User: The target is small ribosomal subunit protein bS16 from the Patescibacteria group.

Target sequence: MLTIRLTRVGKTKQPQYRFIVSEKARDPWGKALEILGTYNPLTEPAGFKVEEERIHHWISKGAQCSDTAWNLFIDHKLVKGEKRKMQSVSKRRKEKLAKKAA

Starting minibinder: SERERVKRQAKADILDALERLFGPEGAQTLAMLIAENFIDNGGDAEQVLDDFEVVQRHRRLSRRKIAEARREIREIFRRVEAA

Backbone model:
């Protein structure tokens, strides 16, 4: 399974990230097939510099984006779709609605 | 699996804490980054928490709220570790 994800590359207390494509998301030290860009959360606005054509290439080959990568790509208009949302307080409302619909 | 259910719940709990303490703006991306670094990628819990604190302090957010979020997220991490 191909995955586009962020991997941490910064020094201690200096978080910086690379976008990589890899075959195994659970191995944070696993080899990247390609480095696709950088994300720097320590600037305002956060730094975002990517190889757009390479990202589209890997997506076309079936690579799946992590939720963070996907949402960043949506924010920077690299992909079409909706941002992914994690459940929060609204989870209880969804469960309520699901029970009512059943 | 039970482990996957615990991980999904942990991600939701992280998001809930961040939205409550810092508001909804940007909370999704930050929660996802924390969860991916620790839950998905197996990163070190203390390093992930340190990185979170560094980023929030650069954004000049309340030190009290940062400390509270760190405590809540640490507890969430321990639940994932126990699973």
């Amino acid at each position: 399974m191909l995955t586009i994800r962020l991997t941490r590359v910064g020094k201690t207390k200096q978080p910086q990230y690379r976008f990589i494509v890899s075959e195994k998301a659970r191995d944070p030290w696993g080899k990247a097939l390609e480095i696709l860009g950088t994300y720097n959360p320590l600037t305002e606005p956060a730094g975002f510099k990517v190889e757009e054509e390479r990202i589209h290439h890997w997506i076309s080959k079936g690579a799946q984006c992590s939720d963070t990568a996907w949402n960043l790509f949506i924010d920077h208009k690299l992909v079409k779709g909706e941002k992914r949302k994690m459940q929060s307080v609204s989870k209880r409302r969804k469960e309520k609605l699901a029970k009512k619909a059943a | 699996s039970e482990r996957e259910r615990v991980k999904r719940q942990a991600k939701a709990d992280i998001l809930d804490a961040l939205e409550r303490l810092f508001g909804p703006e940007g909370a999704q991306t930050l929660a996802m980054l924390i969860a991916e670094n620790f839950i998905d990628n197996g990163g070190d819990a203390e390093q992930v928490l340190d990185d979170f604190e560094v980023v929030q302090r650069h954004r000049r957010l309340s030190r009290r709220k940062i400390a509270e979020a760190r405590r809540e997220i640490r507890e969430i991490f321990r639940r994932v570790e126990a699973a």

Reply: All structures and binding effects discussed here are computed predictions, not measurements.

User: How do the binder mutations K11L, A12H and D51W affect binding?

Reply: Negatively, by a large predicted margin. In the parent sequence, K11 rests against target M86, A12 grazes the target, and D51 forms a salt bridge with target R8. The variant has no reliable placement. Tryptophan cannot keep that charge pair, a plausible cause, though this step does not isolate it.

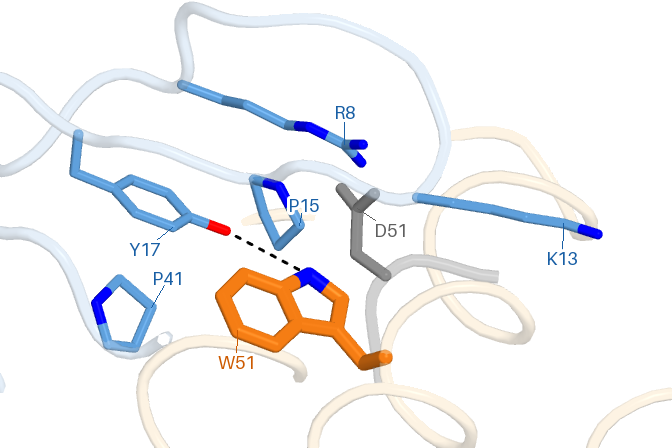
D51W near target R8 and P15, with the old side chain gray, the new one orange and target residues blue. Here and below, any dashes link polar atoms that lie close in one sampled model; the text goes by what most predictions agree on, which may be fewer bonds.

User: Is the L15Q, A31I, D40F variant worth synthesizing for tighter binding?

Reply: No, it is predicted to bind worse. Binder L15 and A31 originally lie against target M86. The binder now shifts: Q15 hydrogen-bonds to the backbone of target M86, I31 has no lasting contact, and position 40 stays peripheral. Losing nonpolar cover around the methionine may be the cost.

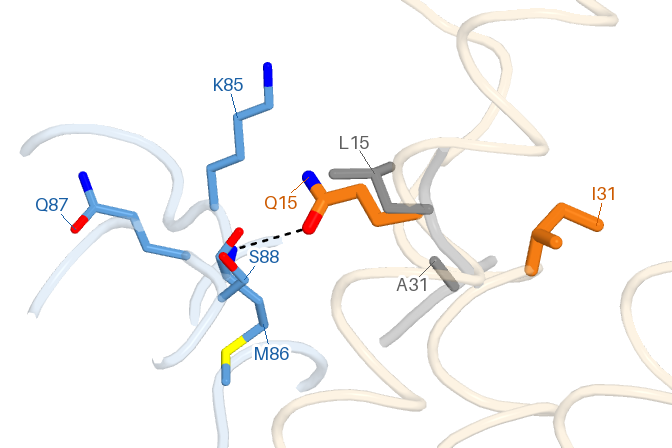
L15Q and A31I beside target K85, M86 and S88.

User: Do D16V, M32V and E36R compromise binding relative to the parent sequence?

Reply: Yes, severely, in the prediction. Binder D16 is marginal, but M32 nestles against target D67 and R84 through M86, while E36 hydrogen-bonds to target S66, T68 and nearby backbone. No dependable complex emerges, so shortening M32 and reversing the charge of E36 are both suspects.

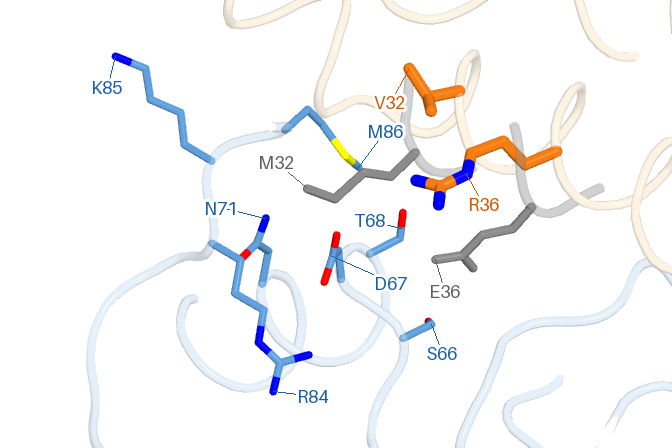
E36R and M32V near target S66, D67, T68 and M86.

User: Sort D16V alone into a bin: stronger, weaker or no change.

Reply: No change is predicted. Aspartate and valine both merely brush target S88, which suggests that the previous loss comes from the other mutations. The parent sequence stays.

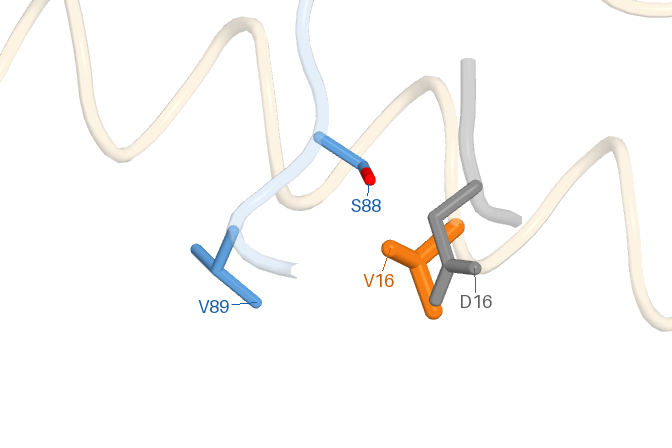
D16V beside target S88 and V89.

User: With E19D, M32Q and D51N, does the binder become less sticky?

Reply: Yes, far less sticky, as modelled. Binder E19 hardly reaches the target, but M32Q makes a nonpolar contact residue polar, and D51N removes the charge facing target R8. Either could matter; the variant cannot be placed reliably enough to tell.

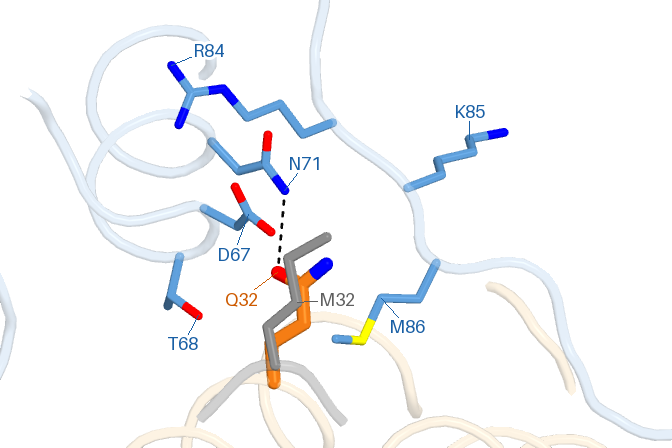
M32Q among target D67, R84, K85 and M86.

User: Does E36R alone make the binder stick better?

Reply: No, predicted binding is much worse, with no credible bound arrangement. Binder E36 accepts hydrogen bonds from target S66 and T68 and the backbone of D67 and T68. Arginine might seem attractive beside the target's acidic D67, but it is a longer side chain and a donor, and probably cannot replace those bonds.

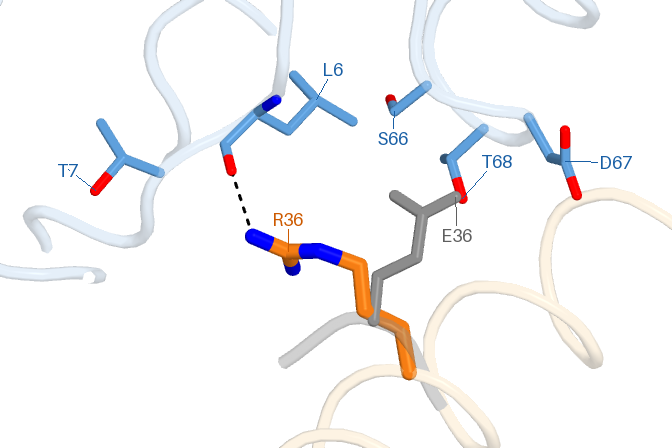
E36R facing target S66, D67 and T68.

User: What is the effect of M32V, D50E and H58Y on binding?

Reply: Negative, in the prediction. Binder D50 has no stable target partner, and H58 leans on target L42. Valine may be too short to fill the place of M32 beside target M86, but the new geometry is uncertain and the mutations are not separated.

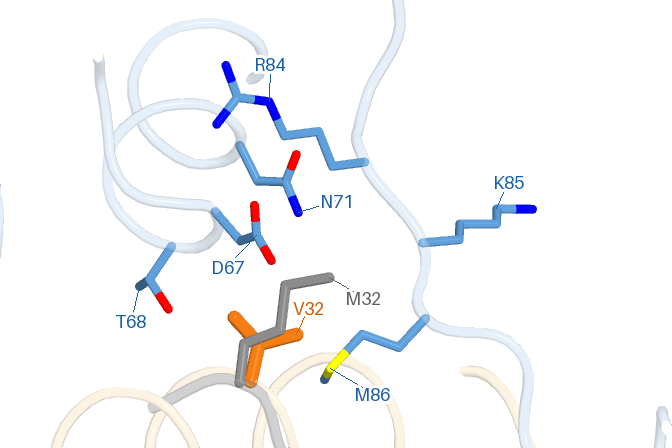
M32V near target D67, R84 and M86.

User: Is Q28E, V55I, R63P worth making if I want tighter binding?

Reply: Yes, binding is expected to improve, and this becomes the parent sequence. Binder V55 touches target P41, whereas the larger I55 also reaches P15. E28 loosens the hold Q28 has on target K85 and M86, and position 63 stays off the interface. Better packing against the prolines is plausible, but no single mutation can take the credit.

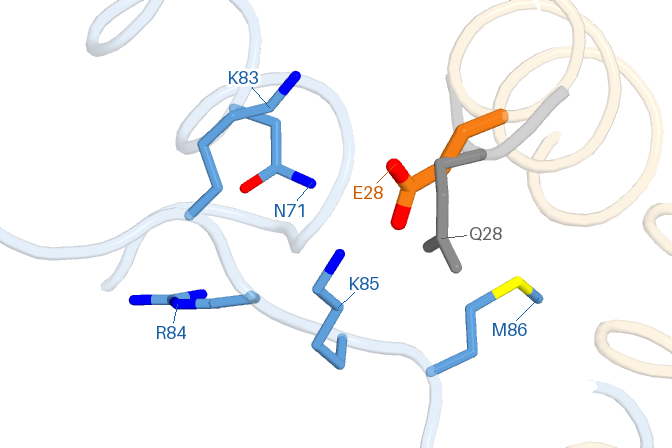
Q28E near target N71, K85 and M86.

User: Does N37F compromise binding?

Reply: No, it roughly matches the parent sequence in predicted binding and is not kept. Binder N37 skims target R8 and Y17, while phenylalanine settles against both, plus L6 and T7. Binder N41 loses its hydrogen bond to the target L6 backbone, perhaps cancelling the gain.

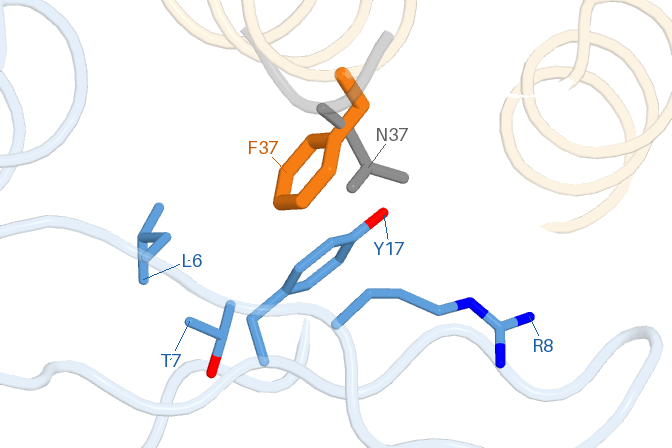
N37F beside target L6, T7, R8 and Y17.

User: Where does A12Y, L15I, L33R belong: stronger, weaker or unchanged?

Reply: Much weaker, as computed. In the parent sequence, A12 meets target S88, L15 meets target M86, and L33 lies against target Y17. The variant has no trustworthy fit. Burying a charge at position 33 could be responsible, as could crowding from the new tyrosine.

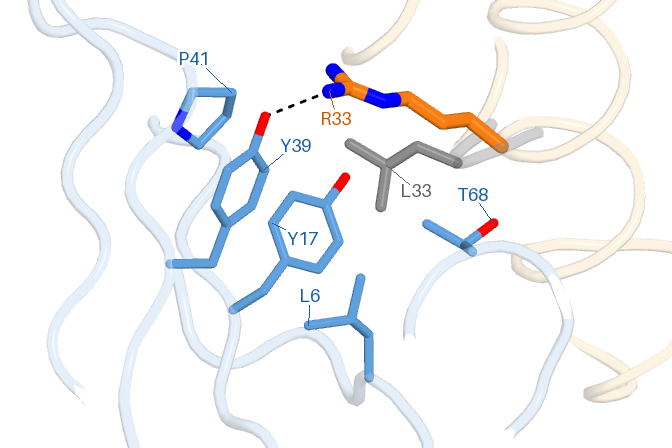
L33R among target Y17, Y39 and T68.

User: Does D51N alone make the binder less sticky?

Reply: Yes, predicted binding falls sharply. Asparagine preserves the contact with target P15 but loses the salt bridge to target R8. Because the side chains are so similar in size, charge appears to be what matters. A new hydrogen bond from binder Q47 to that arginine does not compensate.

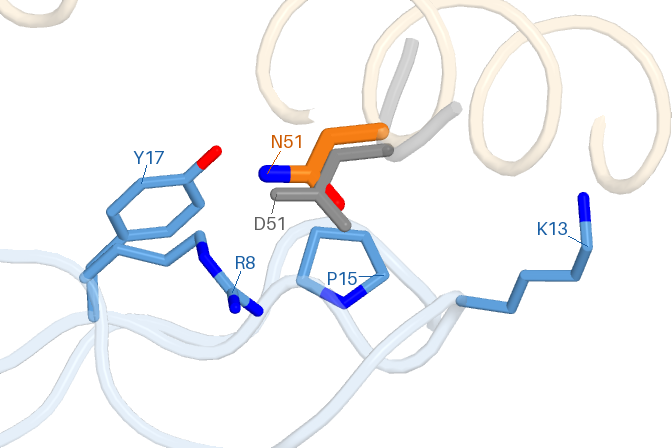
D51N beside target R8 and P15.

User: Do D16T, E36K and N41S help the binder stick?

Reply: No, modelled binding is far worse, with no convincing complex. Binder D16 is peripheral, E36 hydrogen-bonds to target T68, and N41 to the target L6 backbone. E36K echoes the charge reversal of E36R, although the shorter serine at 41 may also contribute.

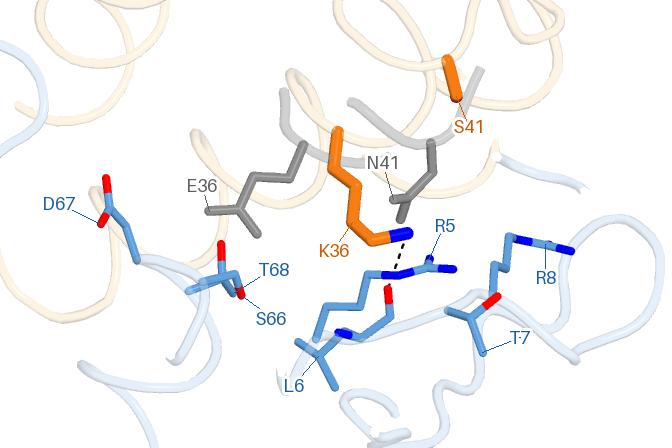
E36K and N41S near target L6, S66 and T68.

User: What is the effect of L15M, E19A and D40P?

Reply: Negative, and the predicted loss is large. Binder M15 retains the contact with target M86, position 19 remains unengaged, and P40 gives up a faint contact with target R26. Proline may distort the binder's second helix, where neighbouring N41 loses its bond to target L6, but the contacts do not settle the cause.

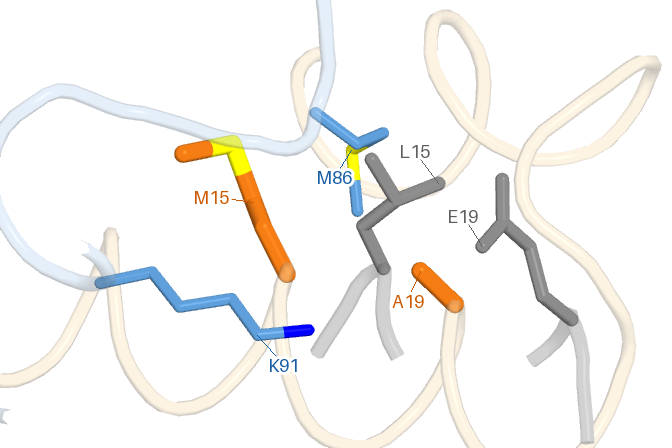
L15M and E19A with target M86 and K91.

User: Is E28V worth synthesizing for tighter binding?

Reply: Probably not; predicted binding looks unchanged, so E28 stays. The glutamate only skirts target N71 and K83 through K85, and valine makes no persistent contact. This position seems tolerant.

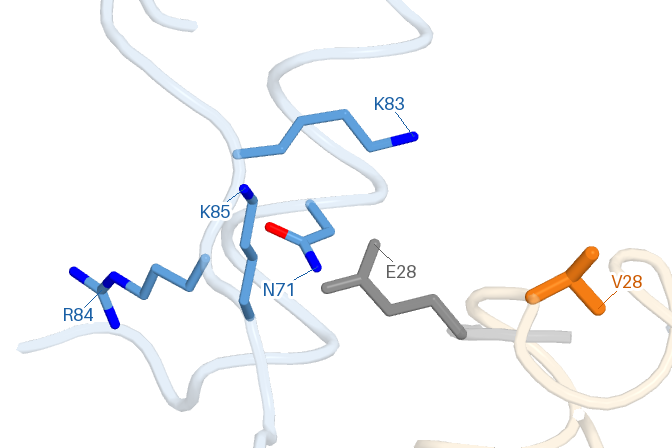
E28V near target N71, K83, R84 and K85.

User: Does T29L compromise binding relative to the parent sequence?

Reply: No, it is a predicted improvement and is carried forward. Both side chains touch target L72, but leucine probably offers it a better nonpolar partner. Hydrogen bonds also rearrange: the binder's M32 backbone gains one to target T68, and binder E36 trades the backbone of target T68 for that of L6.

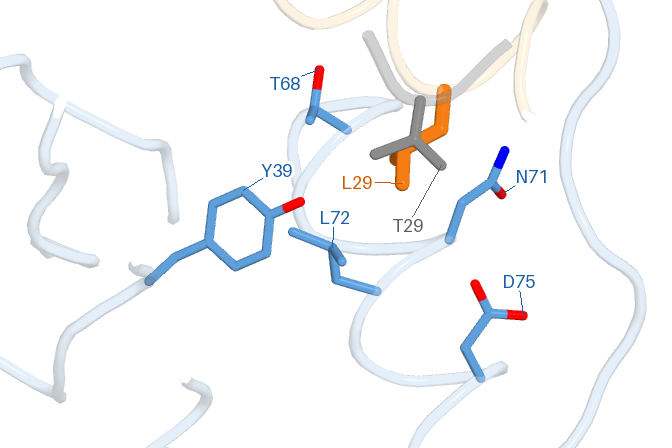
T29L beside target T68, N71 and L72.

User: Sort L15F, L33S, D51L: stronger, weaker or no change?

Reply: Weaker, by a wide computed margin. D51L removes the charge paired with target R8, L33S shrinks the side chain against target Y17 and T68, and L15F adds bulk beside target M86. The bound position is unresolved, but D51N suggests that losing the charge could suffice.

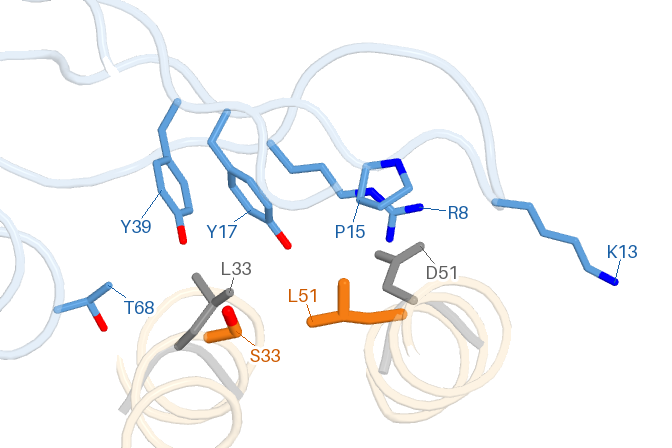
D51L and L33S near target R8, Y17 and T68.

User: With N37Q, H58K and L61K, does the binder become less sticky?

Reply: No, it is predicted to be stickier, and all three enter the parent sequence. Where binder N37 makes only glancing contact, the longer Q37 hydrogen-bonds to the target L6 backbone and rests on Y17. Binder K58 still touches target L42 but lacks the histidine's hydrogen bond, and position 61 stays clear. Glutamine's reach is a likely contributor, though it is not isolated.

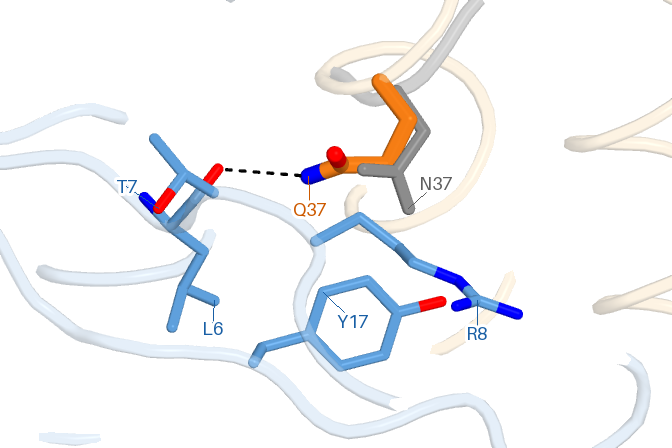
N37Q beside target L6 and Y17.

User: Do the binder mutations R8A, A12I and A35S make it stick better?

Reply: No, expected binding stays about level, and they are not kept. Binder positions 8 and 35 have no regular target contact before or after. I12 brushes more of the target around Q87 than alanine does, without packing firmly.

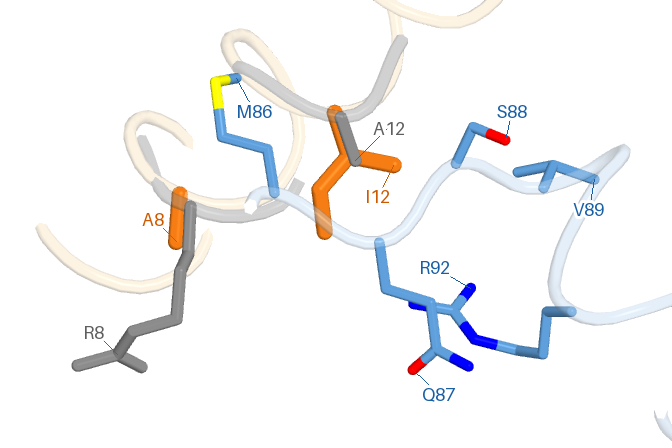
Binder A12I and R8A near target M86, Q87, S88 and R92.

User: Which design is best overall, and what does this target want from a binder?

Reply: The best carries Q28E, T29L, N37Q, V55I, H58K, L61K and R63P. It is predicted to bind far better than the start, with a confidently modelled interface.

Final sequence: SERERVKRQAKADILDALERLFGPEGAELLAMLIAEQFIDNGGDAEQVLDDFEVIQRKRRKSPRKIAEARREIREIFRRVEAA

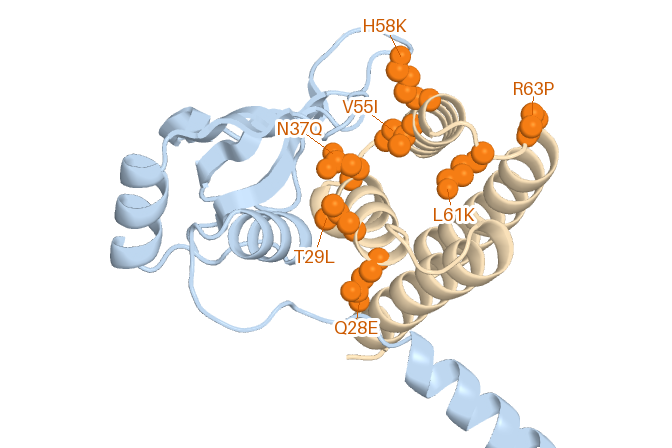
The final complex, with the target pale blue, the binder pale orange and side chains that differ from the start as orange spheres.

The predictions most clearly favor two binder carboxylates: D51 to pair with target R8, and E36 to accept hydrogen bonds from target S66, T68 and the L6 backbone. A single mutation also supports leucine at binder position 29, against target L72.

On less direct evidence, they favor nonpolar binder side chains around these anchors: L15, A31 and M32 around target M86, L33 against target Y17, and I55 across target P15 and P41. The amides of binder Q37 and N41 suit the target L6 backbone.

They argue against neutralizing binder position 51 or making 36 positive and, more tentatively, against short or polar replacements at 32 and 33 or proline within the second helix. Extra nonpolar surface at binder positions 12, 16 and 28 brings no predicted gain.